Scientist: What is the target?

Colleague: An AhpD-like protein from the fungal family Nectriaceae, possibly just one domain of it.

Scientist: And the site?

Colleague: Its N-terminal tail, the helices that follow and a connecting loop. All structures and binding effects here are computed, not measured.

Scientist: The target sequence is: MSQPSEKLLLGAQMTQKFLGEEILERIQETSRNDLPTQIGSEYIAEVCFSSYARPELQFRERSLMNIAMMIALNRGPELRIHVEAGLRNGLTQEQICEACRHAMIYCGVPAGRDALAAASDIFATVEARTKKGNSAKLA

The starting 69-residue minibinder is: NKDANGTTPEELAAQKKQFIKNHEKFAKANGGDLSAIKNFFKVMARYYYNNPGMLKFIAEQKEEFFRSQ

In silico complex, binder last:
């Protein structure tokens, strides 16, 4: 009889803490109720995000590493998620830009330029959401 | 007898008991963070995606929990 593992539950907690409600809801909006989605979601929570409970690195530090790895692996969609998560977890825009610039040393200028373009898009998006939220409060 | 997915009444009852334990533990660990608890219900519904009895139970537990908040 299959039962949710303790690592799955820990991973669910860490996923919410690391990504936050807004990012997580956007990822989940198109989720399906099927086997491939269950397998992927379960493994990501149980194996990937349960690791975030380890105390040796803070979420901010993990975000910085994730940004660097997504640049190196050329994972644009995941890079955008981790730039946004990085802002949420305490990286400044200046620090994210420095990470992209630093990555050019080992990943090449094109990869770093792509990363800076992704950062520009995310910074603008986050700022736009903040303005919409403030307008809703004033209305 | 079994439901459409081969789950016996005894197996379903055990799954419901374990769900309640997991929900209580998760809620304590998250100190009233309602967005985390909402995610817990989504994670559990996906875990039990092919278990109609558990999906119904999870929806009932979610409704009860958020009604009491």
């Amino acid at each position: 009889m299959s039962q949710p593992s303790e690592k799955l539950l820990l991973g669910a907690q860490m996923t919410q803490k690391f990504l936050g409600e807004e990012i997580l809801e956007r990822i989940q909006e198109t989720s399906r109720n099927d086997l491939p989605t269950q397998i992927g979601s379960e493994y990501i929570a149980e194996v990937c995000f349960s690791s975030y409970a380890r105390p040796e690195l803070q979420f901010r530090e993990r975000s910085l590493m994730n940004i660097a790895m997504m640049i190196a692996l050329n994972r644009g969609p995941e890079l955008r998620i981790h730039v946004e998560a990085g802002l949420r977890n305490g990286l400044t825009q200046e620090q994210i830009c420095e990470a992209c610039r630093h990555a050019m040393i080992y990943c090449g200028v094109p990869a770093g330029r792509d990363a800076l373009a992704a950062a520009s898009d995310i910074f603008a998006t986050v700022e736009a959401r903040t303005k919409k939220g403030n307008s809703a409060k004033l209305a | 007898n079994k439901d459409a997915n081969g789950t016996t009444p005894e197996e379903l009852a055990a799954q419901k008991k374990q769900f309640i334990k997991n929900h209580e533990k998760f809620a304590k660990a998250n100190g009233g963070d309602l967005s985390a608890i909402k995610n817990f219900f989504k994670v559990m519904a996906r875990y039990y995606y092919n278990n109609p009895g558990m999906l119904k139970f999870i929806a009932e537990q979610k409704e009860e929990f958020f009604r009491s908040q």

What does Glu11→Met do, in the binder's first helix?

Colleague: It is predicted to weaken binding. Glu11 has no lasting contact with the target, and the variant cannot be placed reliably, so contacts offer no explanation.

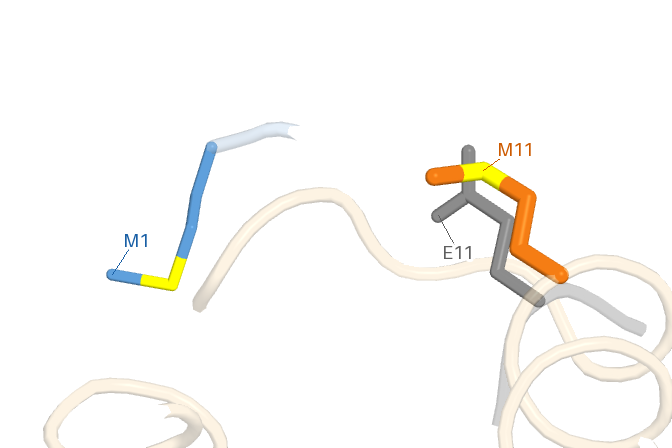
Glu11→Met near target Met1, with the old side chain gray, the new one orange and target residues blue. Each close-up shows one of several predicted models, with close polar atoms joined by dashes; the discussion ignores those that don't recur across predictions.

Scientist: What about Ala36→Leu with Tyr47→Leu, both in the second helix?

Colleague: That candidate is predicted to bind far worse. In the baseline, our best design so far, Ala36 rests against target Gln16. Tyr47 hydrogen-bonds to target Ser2 and the Gln3 backbone, and lies against Gln3, Pro4, Leu8 and Glu42. The new pose is uncertain, and the two effects cannot be separated.

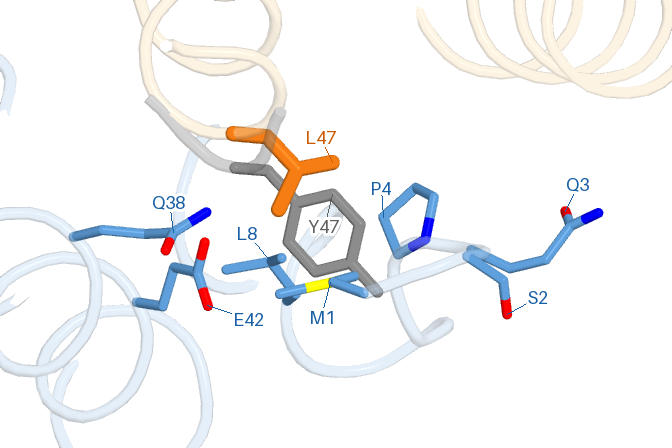
Tyr47→Leu with target Ser2, Gln3, Pro4, Leu8 and Glu42.

Scientist: And Tyr47→Asn?

Colleague: The predicted effect is strongly negative, with no dependable pose. Asparagine can hydrogen-bond, but it is short and lacks a ring, so polarity alone seems insufficient.

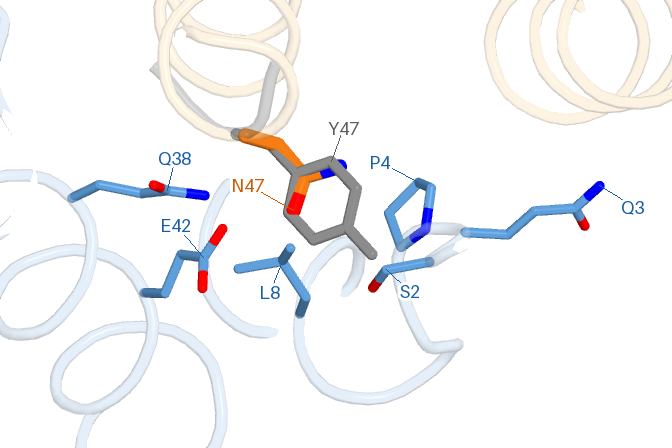
Tyr47→Asn with target Ser2, Pro4, Leu8 and Glu42.

Scientist: How does Tyr47→Met fare?

Colleague: It is expected to be a much weaker binder, again without a trustworthy placement. Methionine is long and hydrophobic, but probably cannot replace a flat ring that also forms hydrogen bonds.

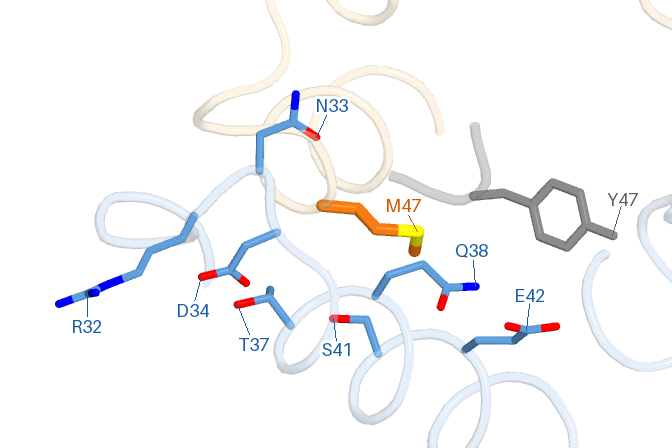
Tyr47→Met, laid onto the baseline's pose, with target Thr37, Gln38, Ser41 and Glu42.

Scientist: And Tyr47→Leu alone?

Colleague: It is predicted to be highly deleterious, so this change does harm even without Ala36→Leu. The pose is unresolved, but leucine's side chain cannot make tyrosine's hydrogen bonds to the target's tail.

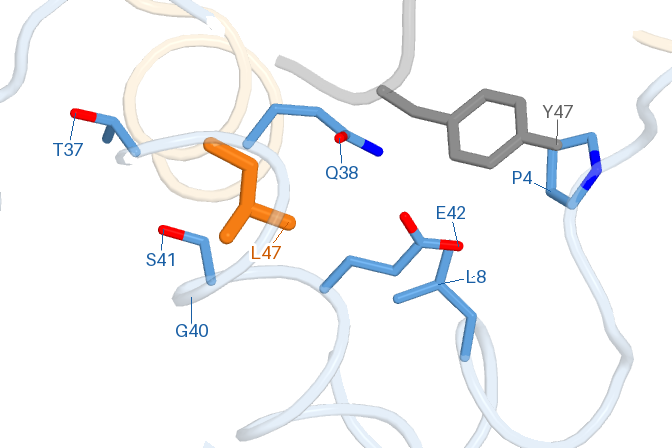
Tyr47→Leu, laid onto the baseline's pose, with target Pro4, Leu8, Gln38 and Glu42.

Scientist: What of Tyr49→Glu, in the loop after the second helix?

Colleague: The predicted effect is negative. Tyr49 lies across target Asn33, Asp34, Leu35 and Gln38. No reliable pose emerges for glutamate, which may suffer from losing the ring and bringing negative charge near Asp34.

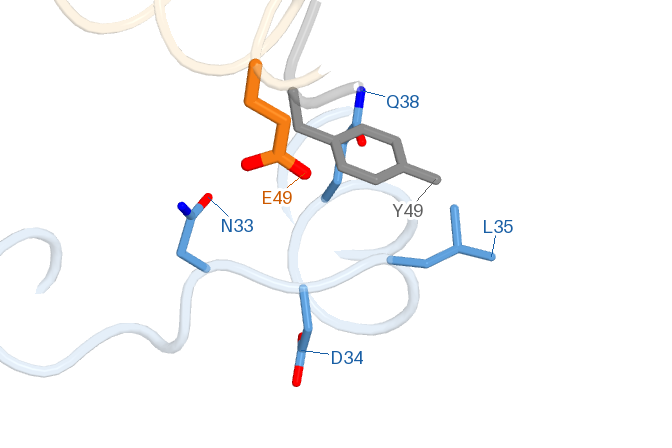
Tyr49→Glu with target Asn33, Asp34, Leu35 and Gln38.

Scientist: Suppose Glu11→Asp comes with Tyr49→Ile?

Colleague: This pair is predicted to bind worse, and its placement is uncertain. Isoleucine may cover the target's loop less well than tyrosine, but shortening the binder's Glu11 could also contribute.

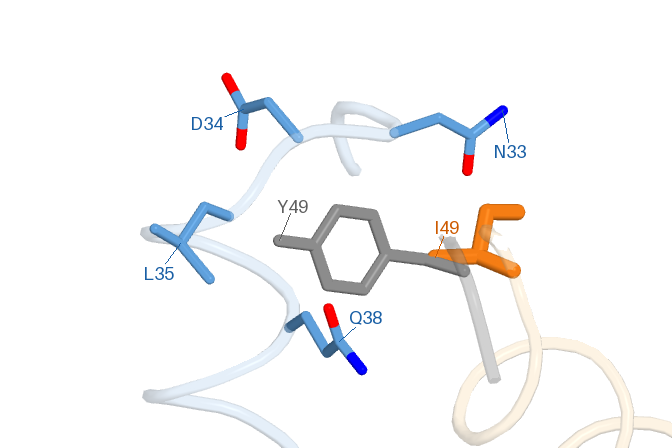
Tyr49→Ile with target Asn33, Asp34, Leu35 and Gln38.

Scientist: And Phe40→Ile with Tyr49→Ser?

Colleague: Together they are predicted to weaken binding greatly. Phe40, in the second helix, meets target Leu9, so two aromatic rings leave the interface at once. With no convincing pose, either loss could be responsible.

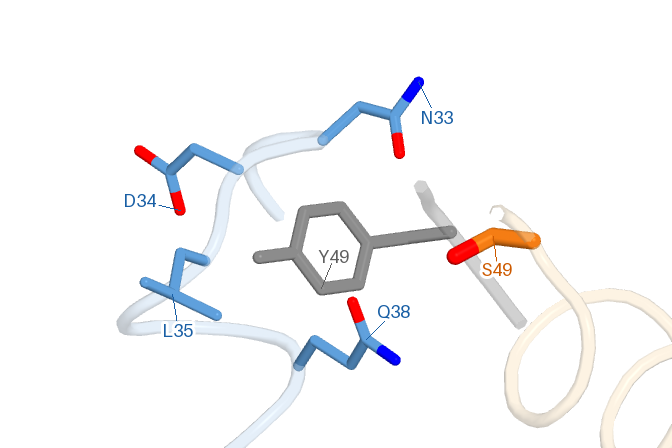
Tyr49→Ser with target Asn33, Asp34, Leu35 and Gln38.

Scientist: What happens with Lys25→Pro, in the first helix?

Colleague: It is predicted to be about neutral. Lysine's salt bridge to target Glu6 disappears, and proline makes no lasting contact. Binder Asn30 and Phe40 also stop touching target Gln13 and Leu9, and binder Arg46 loses its hydrogen bond to Ser41. The salt bridge appears dispensable, though proline usually strains a helix. The starting design remains the baseline.

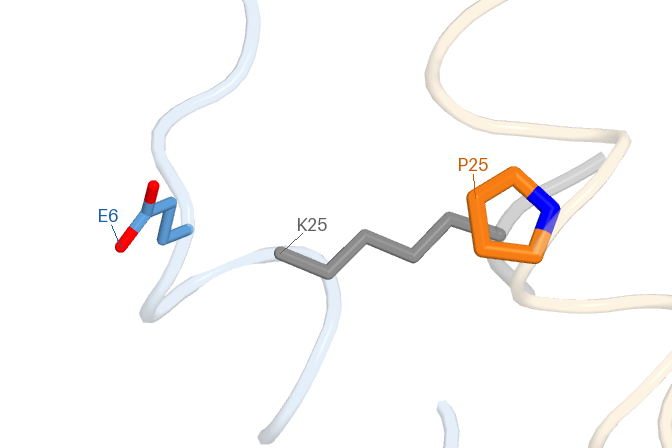
Lys25→Pro with target Glu6.

Scientist: How about Tyr47→His?

Colleague: It is predicted to strengthen binding, and becomes the baseline. Histidine gives up tyrosine's contacts with target Gln3 and Leu8 but stays against Pro4 and Glu42. It hydrogen-bonds to Glu42 and the Ser2 backbone, while its own backbone bonds to Gln38. Binder Gln15 and Tyr48 gain hydrogen bonds to the target's Met1 backbone and Gln3, respectively. I infer that this spot suits a ring with polar atoms, which asparagine, methionine and leucine all lack.

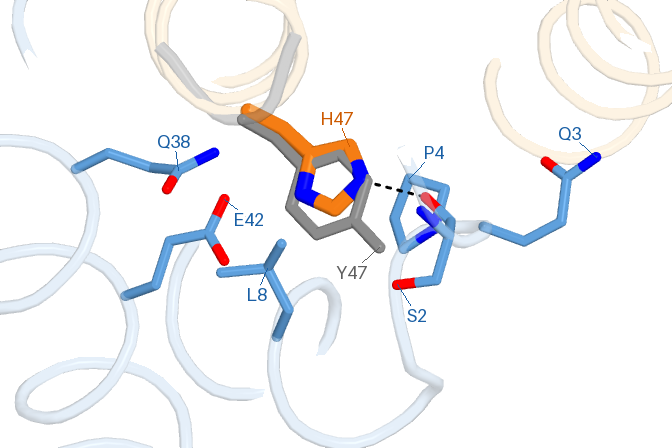
Tyr47→His with target Ser2, Gln3, Pro4, Leu8, Gln38 and Glu42.

Scientist: What about Thr7→Val, in the opening loop, with Asn39→Tyr in the second helix?

Colleague: That candidate is expected to be a stronger binder, and both changes are carried forward. Position 7 has no lasting target contact either way. Asn39 hydrogen-bonds to target Gln28 and the Ala12 backbone, and touches Gln16 and Leu24. Tyrosine trades those bonds for broad packing across Ala12, Thr15, Gln16, Leu24 and Gln28. Binder Phe26 picks up contact with Ala12, while binder Gln15 and Asn30 lose hydrogen bonds to Met1 and Gln13. Tyrosine is the likelier cause, though the pairing leaves that open.

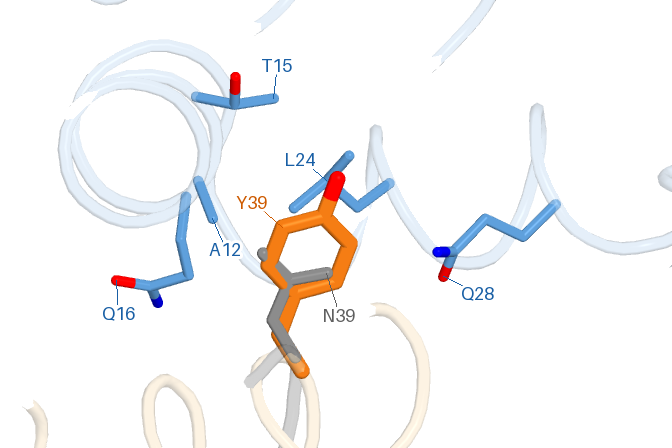
Asn39→Tyr with target Ala12, Thr15, Gln16, Leu24 and Gln28.

Scientist: From there, Tyr39→Asp?

Colleague: The predicted effect is sharply negative. Aspartate hydrogen-bonds to target Gln28 but loses the ring's packing, and binder Lys38 loses its salt bridge to target Glu25. A small, charged group seems a poor cover for this partly hydrophobic patch.

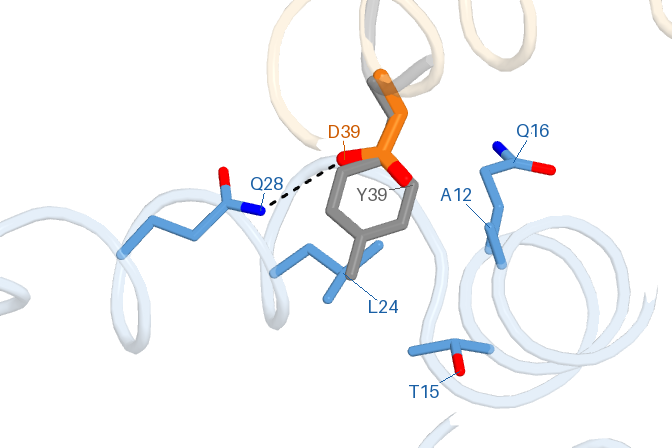
Tyr39→Asp with target Ala12, Thr15, Gln16, Leu24 and Gln28.

Scientist: And Gln18→His, in the first helix, with Tyr39→Leu?

Colleague: The candidate is predicted to bind much worse. His18 keeps glutamine's contact with target Gln3 and adds a hydrogen bond to it, and binder Arg46 gains one to Ser31. But Leu39 reaches only target Gln16 and Leu24, and binder Val43 loses touch with Ala12. The reduced coverage is a plausible cause, although neither change is isolated.

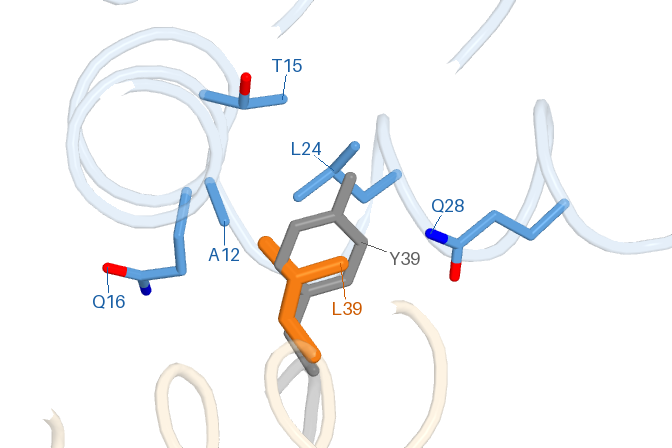
Tyr39→Leu with target Ala12, Thr15, Gln16, Leu24 and Gln28.

Scientist: What does Tyr39→Gln do?

Colleague: It is predicted to be strongly deleterious. Glutamine touches target Gln16 and Leu24 and hydrogen-bonds to Gln28, but misses Ala12 and Thr15. This suggests that filling the patch matters more than bonding to Gln28.

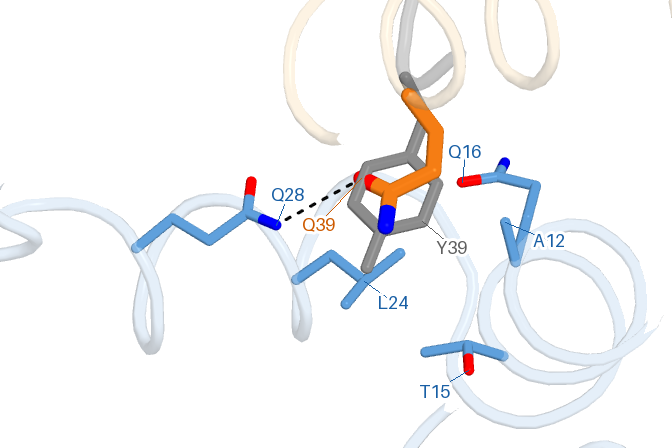
Tyr39→Gln with target Ala12, Thr15, Gln16, Leu24 and Gln28.

Scientist: And Asn51→Asp, in the loop after the second helix?

Colleague: It is predicted to be beneficial, and joins the baseline. Asparagine has no lasting target contact, and aspartate only grazes target Met1. The negative charge might favor the target's amino terminus, but so faint a contact does not explain the gain.

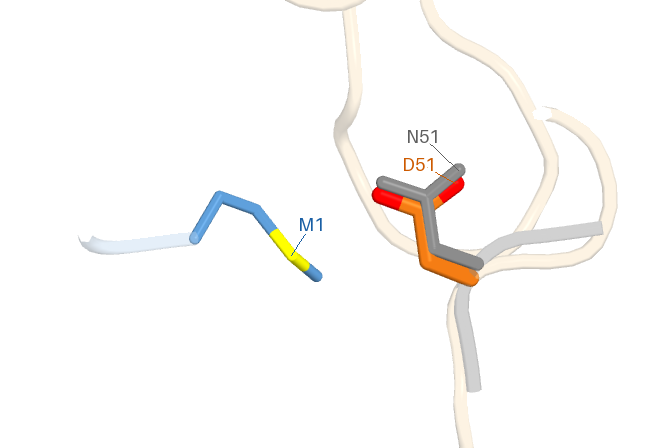
Asn51→Asp with target Met1.

Scientist: How does Arg46→Phe do, in the second helix?

Colleague: It is expected to be a far weaker binder. Arginine hydrogen-bonds to target Ser31 and lies along Thr37 and Gln38. Phenylalanine touches Ser31, Thr37 and Ser41, but loses that bond and the Gln38 contact. At target Gln13, a hydrogen bond from binder Asn30 replaces a backbone one involving Ala29. The polar surface around position 46 probably prefers a flexible hydrogen-bond donor to a nonpolar ring.

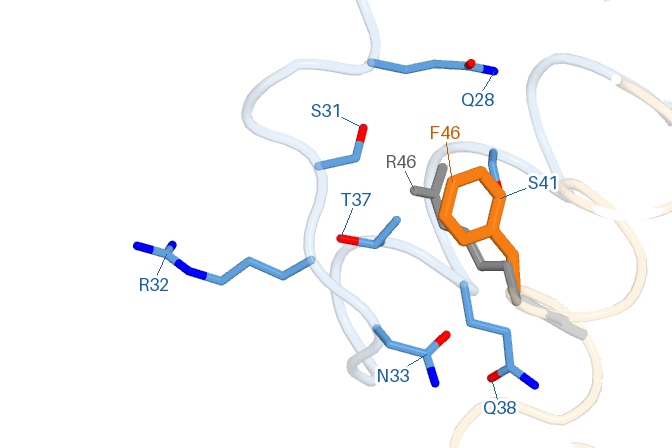
Arg46→Phe with target Ser31, Thr37, Gln38 and Ser41.

Scientist: And Phe26→Val, in the first helix?

Colleague: It is predicted to bind worse. Phenylalanine sits against target Ala12 and Gln13, while valine makes no lasting contact. Binder Asn30 gains hydrogen bonds to Gln13 and Lys17, but Ala29 loses its bond to Gln13, and binder Ala36 and Tyr39 lose touch with Gln16 and Thr15. The large ring seems to help seat its neighbors.

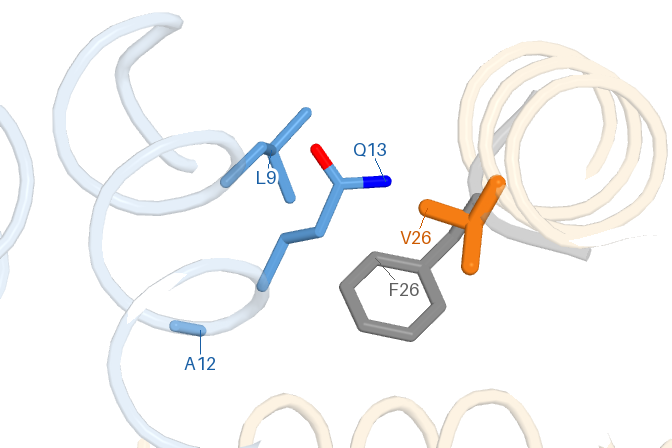
Phe26→Val with target Leu9, Ala12 and Gln13.

Scientist: Which design is best overall?

Colleague: The one carrying Thr7→Val, Asn39→Tyr, Tyr47→His and Asn51→Asp. It is predicted to bind far better than the start, with a confidently modelled interface.

Its sequence is: NKDANGVTPEELAAQKKQFIKNHEKFAKANGGDLSAIKYFFKVMARHYYNDPGMLKFIAEQKEEFFRSQ

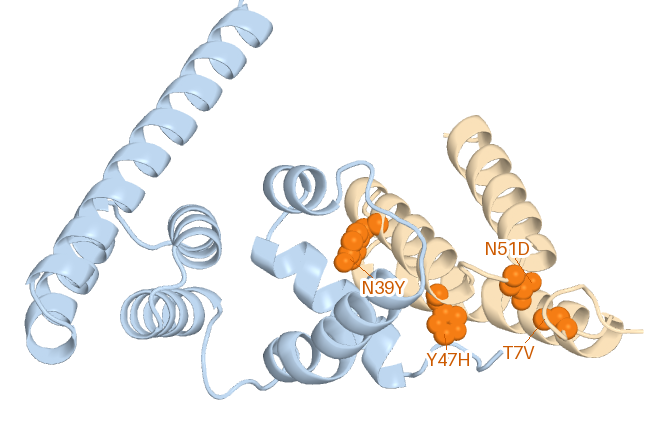
The final complex, with the target pale blue, the binder pale orange and side chains that differ from the start as orange spheres.

Scientist: So what does this target want from a binder?

Colleague: The predictions favor an interface carried mainly by the binder's second helix. Position 39 does best with tyrosine spanning target Ala12, Thr15, Gln16, Leu24 and Gln28. Position 47 favors a hydrogen-bonding ring, histidine over tyrosine, between the target's tail and Glu42, and position 46 favors arginine against Ser31, Thr37 and Gln38. On either side, they favor keeping the binder's Phe26 against target Ala12 and Gln13, and its Tyr49 on the loop around Asp34. Aspartate at 51 is preferred for unclear reasons, while the salt bridge from Lys25 appears optional.

They argue against smaller side chains at 26 and 39, ringless ones at 47 and probably 49, phenylalanine at 46 and methionine at 11. Above all, they disfavor giving up broad ring packing for an isolated hydrogen bond.